The target was a DUF6318 family protein from Arthrobacter.

Target sequence: MTSPAGRAGETTLPTTTTTTTTTVPPPTTAAVYKPASDTGPAENVPKPVLPAKAQEFSKEGLIAFTEYWYSTLSYAFETGDPEPLMTISAPDCATCEAMKKGVVHGHEGGKWIKGGKMVIGQPSATFHQMEDGTYQAITMARQEQVIYYKADKTVSKDLGVTIAEGDILVATYQEGHWTASTVEHIDGTKTS

Starting minibinder sequence: MRRIKIDKELLVEFFKSLDPEQQREILKKIGLEPIPNREELWERLYSYMLAAIRPYAFGRRRR

Backbone model:
């Protein structure tokens, strides 16, 4: 009995160890999220979850929906799975379809994409219904560096650093949910 | 491609939500510096931004 608890443990006690041992482990799967790297694709990427707020018919609901839309775009780039993005986007959204094709192609045949996370500002919305029945939100948006890898782990394309610019998201609301009709750049709004 | 009509109040709210340096950078890039008065600012900003909407190509190979 030579281990006095108050002397050895307390004097060397890292503050974090006691808190980490008492914290509830995350209620995660057995699988660990691994971001994409120069050696392989992302693994066990958490699927974005549509927030309850983003389903509300309100200004704040449209803003939350706008944030969610960009999170599904980030997920599509990271995983090559565009289904969450396409589920909340209109079938005739040409921009959305082009994004789907790009991320599917970028991940086919052992290829993958590193980076590409969307970083947005706080969306603005007035909650005014336009004459065509749509609602609009505008946000600054940029994409973190996007690097395309071939199956042999060589780089096929590096898009470099992107600059933030304003985007307009046009949406409709029906049967308790928002749907993006299109998302477009507003040229001349680029900022560093 | 289709033309989107931007809600004028939304464009004003968006621009006002930016910090002063971001506002200055945008105005400089679109040739609206110096600004003669506030009513002219909003009309010119609106006209420019409406004409500047373009298809989304952000972060992918091509549309």
């Amino acid at each position: 009995m030579t281990s006095p608890a108050g002397r050895a443990g307390e004097t060397t006690l890292p503050t974090t160890t006691t808190t980490t041992t008492t914290t509830v482990p995350p209620p995660t799967t057995a699988a660990v999220y691994k971001p994409a790297s120069d050696t392989g694709p992302a693994e066990n990427v958490p699927k974005p979850v549509l927030p309850a707020k983003a389903q509300e018919f309100s200004k704040e609901g449209l803003i939350a929906f706008t944030e969610y839309w960009y999170s599904t775009l980030s997920y599509a780039f990271e995983t090559g799975d565009p289904e969450p993005l396409m589920t909340i986007s209109a079938p005739d959204c040409a921009t959305c379809e082009a994004m789907k094709k790009g991320v599917v192609h970028g991940h086919e045949g052992g290829k993958w994409i590193k980076g590409g996370k969307m970083v947005i500002g706080q969306p603005s919305a007035t909650f005014h219904q336009m004459e065509d029945g749509t609602y609009q939100a505008i946000t600054m948006a940029r994409q973190e560096q996007v690097i395309y890898y071939k199956a042999d782990k060589t780089v096929s394309k590096d898009l470099g650093v992107t600059i933030a610019e304003g985007d307009i998201l046009v949406a409709t609301y029906q049967e308790g949910h928002w749907t993006a009709s299109t998302v477009e750049h507003i040229d001349g709004t680029k900022t560093s | 491609m289709r033309r989107i009509k931007i809600d004028k109040e939304l464009l004003v709210e968006f621009f006002k939500s930016l910090d002063p340096e971001q506002q200055r950078e945008i105005l400089k890039k679109i040739g609206l510096e110096p600004i003669p008065n506030r009513e002219e600012l909003w009309e010119r900003l609106y006209s420019y931004m409406l004409a500047a909407i373009r298809p989304y190509a952000f972060g992918r190979r091509r549309r």

All structures and effects described here were computed by a predictive model rather than measured.

## Trial 1: L18→N + R60→Q

L18→N + R60→Q was predicted to be strongly unfavorable for binding. Binder L18 had rested against target M140, while R60 only grazed target Y148 and L159. The variant could not be placed reliably on the target. Putting a polar amide against methionine may have been costly, but the two substitutions could not be separated.

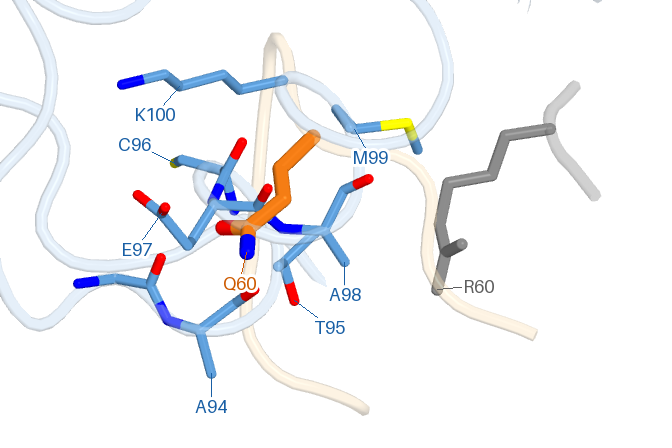
R60→Q, with the variant laid onto the earlier pose near target C93 to K100; old side chains are gray, new ones orange and target residues blue. The close-ups each come from a single predicted structure, whose polar contacts are dashed; the text goes by what most predictions agree on, which may be fewer bonds.

## Trial 2: M1→Q + M49→L

For the M1→Q + M49→L variant, predicted affinity stayed about level with the starting design, which was retained. Neither residue at binder position 1 engaged the target steadily. In helix 3, leucine kept methionine's contacts with target I186 and T189 and added G188, suggesting that either hydrophobic side chain suited the site.

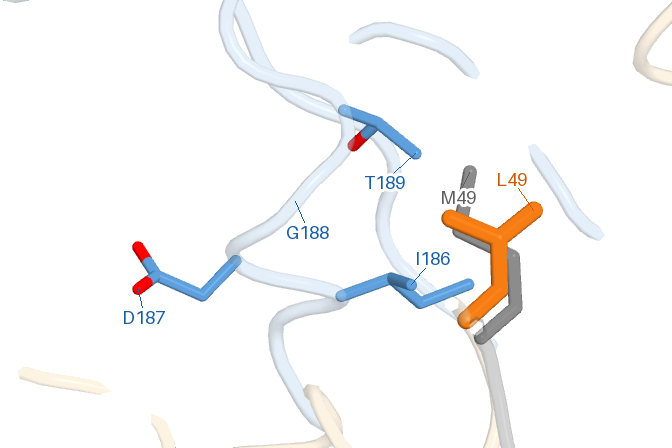
M49→L beside target I186, G188 and T189.

## Trial 3: I6→L + Y56→M

Versus the starting design, I6→L + Y56→M was predicted to bind far better, and it became the working design. Binder position 6 remained marginal to the interface. In the C-terminal loop, M56 kept tyrosine's contacts with target T95, M99, V183 and H185, gave up D167 and E184, and reached W69.

Nearby, binder F58 gained target V103, while R60 met target M118 and formed a backbone hydrogen bond with Q143. A flexible, nonpolar methionine may have fitted this largely hydrophobic site better and let the loop settle, although it was not tested alone.

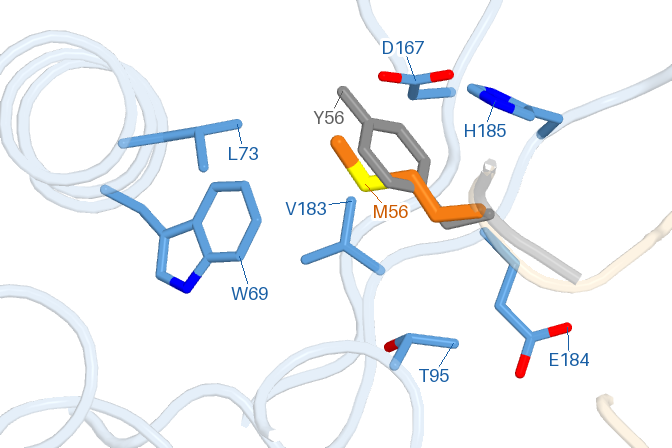
Y56→M among target W69, T95, V183 and H185.

## Trial 4: I53→V + F58→M

Relative to the working design, I53→V + F58→M made the modelled interaction much weaker. Binder V53 kept target E184 and added I186. M58 stayed against target F77, M99, G102 and V103 but lost Y148, and binder R60 let go of target M118 and Q143. The aromatic ring may have helped to position the loop, though valine could have shared in the decline.

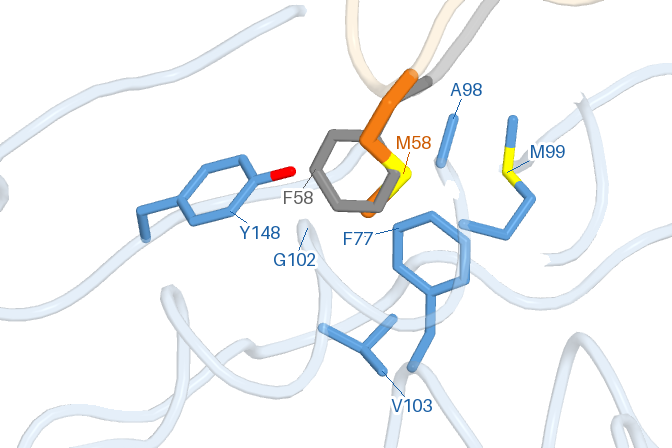
F58→M near target F77, M99, V103 and Y148.

## Trial 5: L10→R + E25→Q

L10→R + E25→Q likely disfavored complex formation, by a large predicted margin. In helix 1, binder L10 had nestled among target S124 to T126 and Q136 to I138. In helix 2, E25 had touched target T191 and hydrogen-bonded to S192. No dependable binding arrangement emerged for the variant, plausibly because a long, charged arginine could not fit the leucine's site.

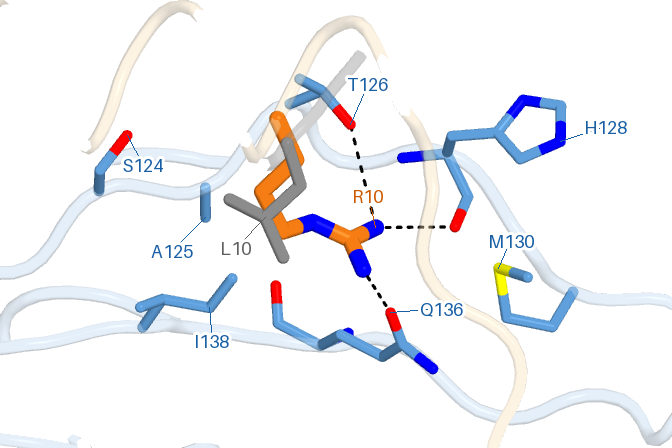
L10→R near target S124, T126, Q136 and I138.

## Trial 6: M56→Q + F58→E

M56→Q + F58→E was predicted to be unfavorable for binding. Binder Q56 lost target W69, M99 and V183, and E58 made no lasting contact. The backbone hydrogen bond from binder A57 to target H185 also disappeared. Both polar side chains appeared poorly matched to this hydrophobic surface.

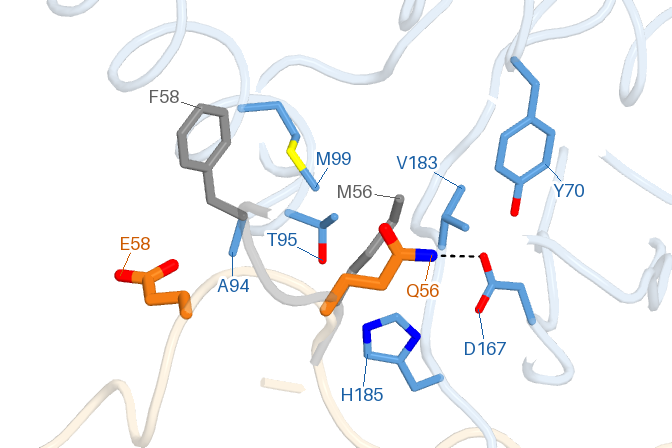
M56→Q + F58→E, with target T95, M99, V183 and H185.

## Trial 7: E9→R + F58→K

For the E9→R + F58→K variant, predicted affinity fell below that of the working design. Binder E9 had lain against target H128, which arginine only skimmed. K58 left the phenylalanine's site and merely brushed target A98, while binder M56 lost target W69. Together with trial 6, this suggested that neither charge suited position 58.

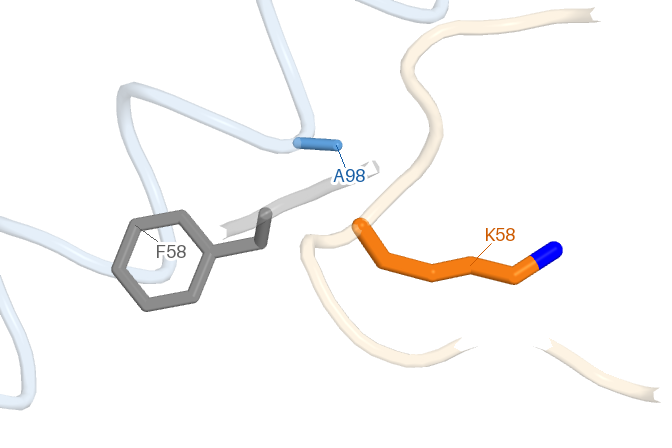
F58→K near target A98, with the old binder laid onto the new pose.

## Trial 8: K5→F + R54→F

Versus the working design, K5→F + R54→F was predicted to bind far worse. Binder F5 kept the backbone hydrogen bond to target Q136 but traded lysine's salt bridge with E131 for contact with D132. F54 lost arginine's contact with target D187 and its backbone pairing with H185, and binder Q22 and E25 slipped off target T191. Both sites had acidic neighbors, which probably suited basic side chains better than aromatic rings.

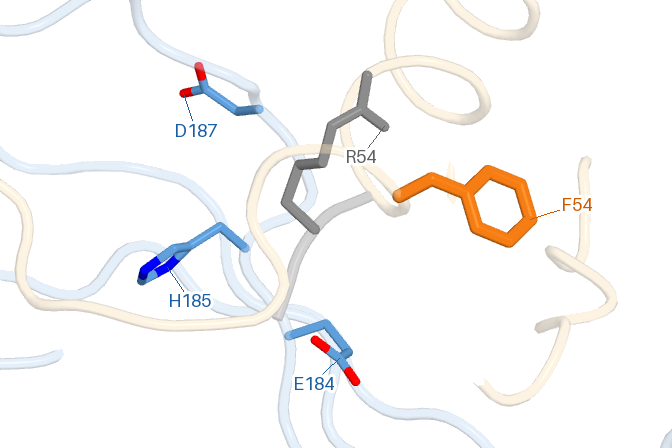
R54→F near target E184, H185 and D187.

## Trial 9: L10→I + E25→A

Relative to the working design, L10→I + E25→A made the computed interaction weaker. Binder I10 touched the same target residues as leucine, whereas A25 could not hydrogen-bond to target S192 as glutamate had. Farther away, binder M56 lost target W69, and A57 lost its bond to target H185. The missing glutamate was the more visible change, but isoleucine's branching may also have mattered.

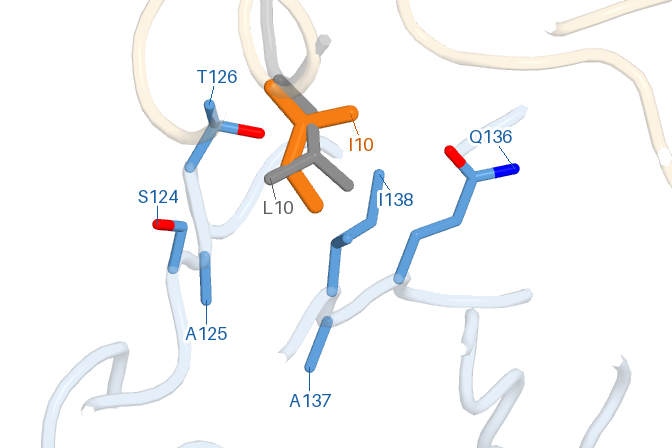
L10→I among target S124 to T126 and Q136 to I138.

## Trial 10: F14→S + I53→L

F14→S + I53→L likely disfavored complex formation. In helix 1, binder F14 had covered target I138, T139 and M140, of which the small, polar serine reached only I138. L53 shifted from target E184 to I186, and binder Q22 and E25 lost target T191. Uncovering the nonpolar strand surface was a plausible cause, though not an isolated one.

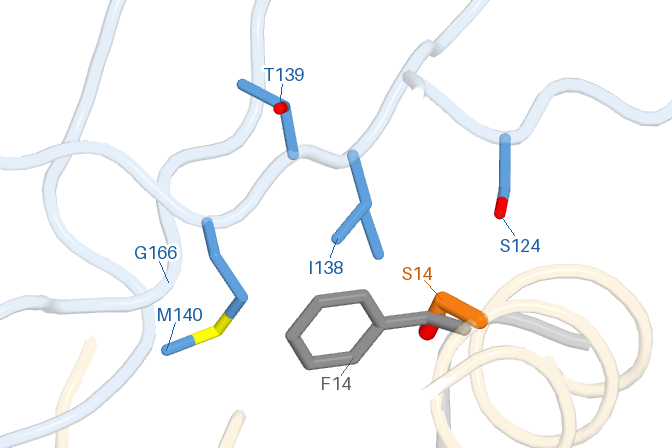
F14→S over target I138, T139 and M140.

## Trial 11: I4→L + E13→A

I4→L + E13→A was predicted to be roughly neutral for binding and was not adopted. Binder L4 kept target I168 and V170 while losing E184. E13 had only skirted target S124 to T126, so shortening it to alanine removed little.

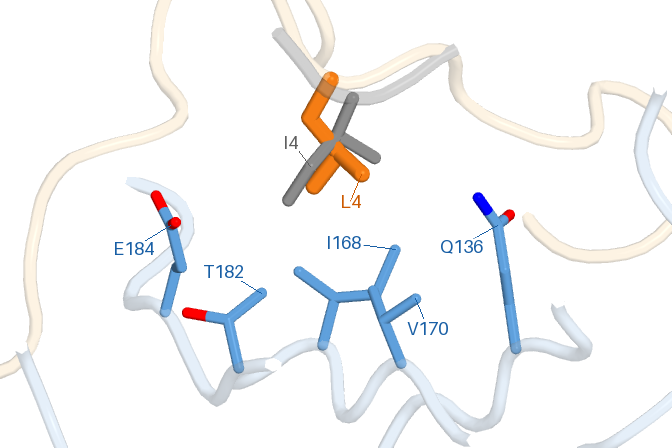
I4→L beside target I168, V170 and E184.

## Trial 12: I4→M + D7→N

For the I4→M + D7→N variant, predicted affinity stayed about level, and the working design was kept. Binder M4 preserved isoleucine's contacts with target I168, V170 and E184. N7 retained the hydrogen bonds to target T126 and Q136 but touched H128 without bonding to it. The aspartate's charge therefore seemed dispensable.

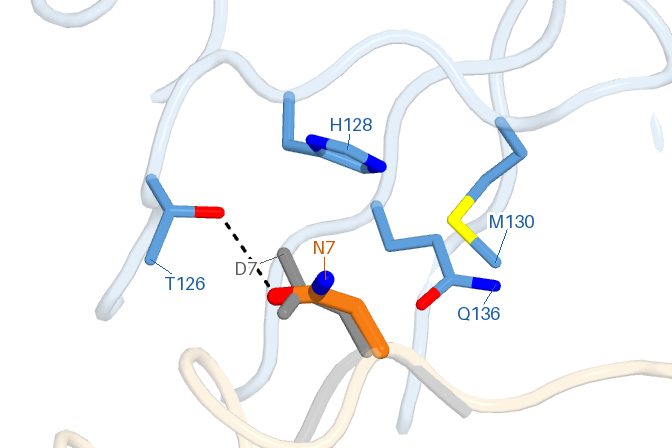
D7→N among target T126, H128, M130 and Q136.

## Trial 13: E25→A + R60→P

Versus the working design, E25→A + R60→P was predicted to bind worse. Binder A25 had no stable partner. R60 had formed a salt bridge with target D167, hydrogen-bonded to Q143 and H185, and lain against M118, whereas proline met only target L159. Lacking both charge and hydrogen-bond donors, proline could not reproduce that network, although its effect was confounded with the loss of E25.

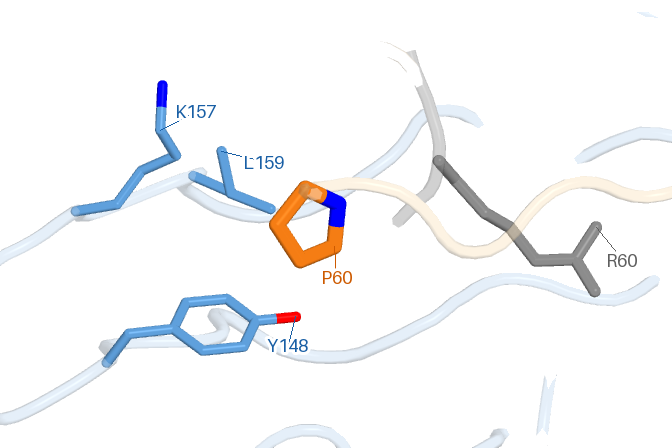
R60→P near target Y148, K157 and L159, with the old binder laid onto the new pose.

## Trial 14: E25→A + P55→L

Relative to the working design, E25→A + P55→L made the predicted interaction weaker. Binder L55 gained firmer contact with target E184 than proline had made, but A25 again lacked the bonds to target S192. As in trials 9 and 13, binder M56 lost target W69, and A57 lost its bond to target H185. The recurrence suggested that E25 mattered, although it was never changed alone.

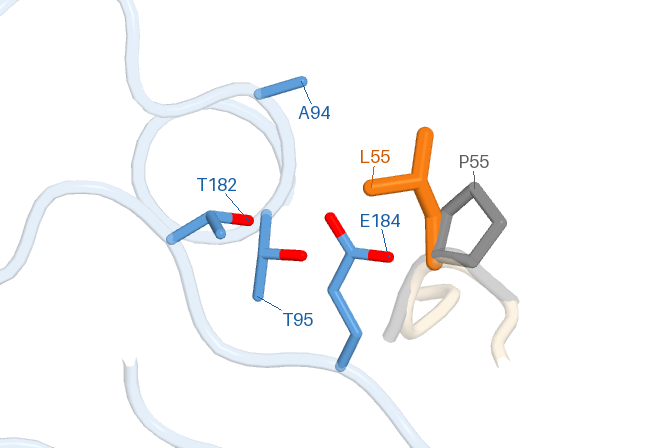
P55→L near target T95 and E184.

## Trial 15: K29→N + G59→P

K29→N + G59→P likely favored complex formation, and the variant became the working design. In helix 2, binder N29 kept lysine's hydrogen bond to the backbone of target K190. P59 sat against target F77 and L159, which glycine had scarcely reached. Binder R60 gained a hydrogen bond to the backbone of target A141, while F58 lost target Y148. Proline may have supplied nonpolar surface and stiffened the loop, but a contribution from asparagine could not be excluded.

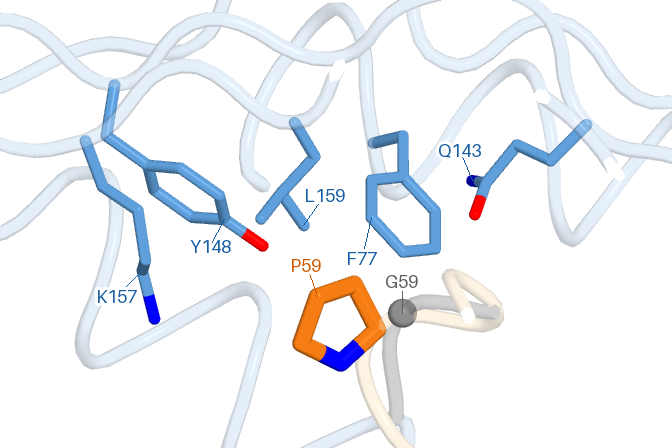
G59→P near target F77, Y148 and L159.

## Trial 16: I4→V + R62→P

I4→V + R62→P was predicted to be about neutral for binding and was not carried forward. Binder V4 kept target V170 but lost I168, T182 and E184, while position 62 stayed peripheral, near target V161. Position 4 thus appeared to accept hydrophobic side chains of varied size.

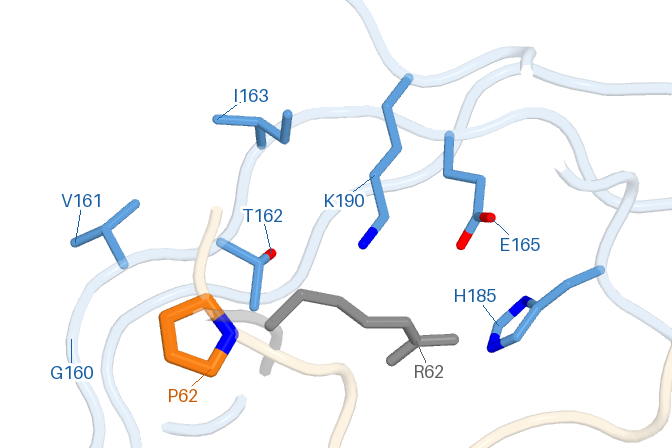
R62→P near target V161, T162 and I163.

## Trial 17: K5→R + F58→H

For the K5→R + F58→H variant, predicted affinity fell far below that of the working design. Binder R5 preserved the backbone bond to target Q136, but H58 withdrew from target F77, M99, G102 and V103. The neighboring binder residues M56, A57 and R60 also lost contacts. Histidine, although aromatic, was probably too polar to replace phenylalanine.

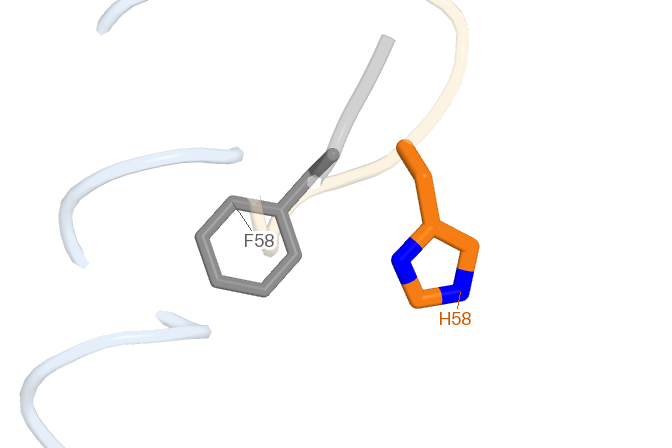
F58→H, with the old binder laid onto the new pose and no target residue close enough to be drawn.

## Trial 18: R2→F + P55→K

Versus the working design, R2→F + P55→K was predicted to bind worse. Binder F2 lost arginine's salt bridge with target D92 and found no other partner. K55 gained a backbone hydrogen bond to target E184, but binder R54, M56 and F58 lost their links to target D187, W69 and F77, respectively. Proline at position 55 may have shaped the loop despite making little contact itself.

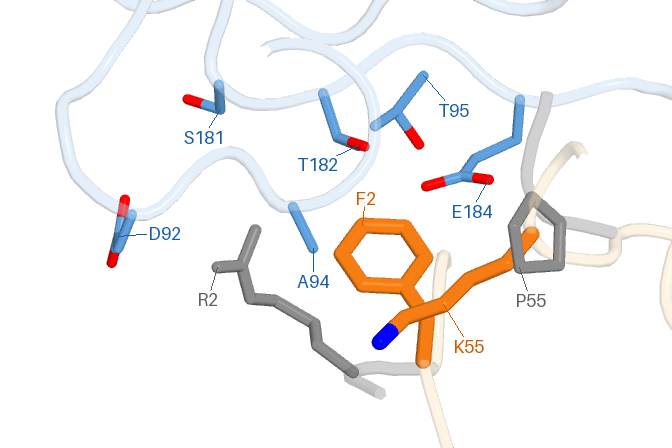
R2→F + P55→K, with target D92, T95 and E184.

## The final design and the target's preferences

The best design, from trial 15, carried I6→L + K29→N + Y56→M + G59→P and was predicted to bind far better than the starting design.

Final sequence: MRRIKLDKELLVEFFKSLDPEQQREILKNIGLEPIPNREELWERLYSYMLAAIRPMAFPRRRR

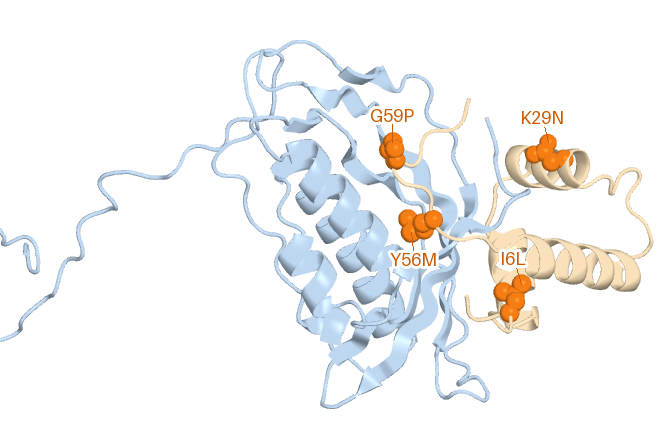
The final complex, with the target pale blue, the binder pale orange and the side chains that differ from the start as orange spheres.

Because substitutions came in pairs, preferences at single positions remained inferences. The predictions favored a nonpolar stretch in the binder's C-terminal loop: methionine at 56 against target W69 and V183, phenylalanine at 58 against target F77, M99 and V103, and proline at 59 against target F77 and L159. They also favored arginines at binder positions 54 and 60, facing target D187 and D167, and backbone bonds from R54 and A57 to target H185.

Elsewhere, the predictions favored binder L10, F14 and L18 over the target surface around I138 and M140, glutamate at 25 for bonding to target S192, and arginine at 2 near target D92. Binder positions 4 and 49 accepted other hydrophobic residues, position 7 accepted asparagine, and positions 1, 13 and 62 appeared permissive. The changes to avoid, on these predictions, were polar or charged residues at the hydrophobic sites, any tested replacement of F58 or P55, and removal of the charged side chains at 2, 25, 54 and 60.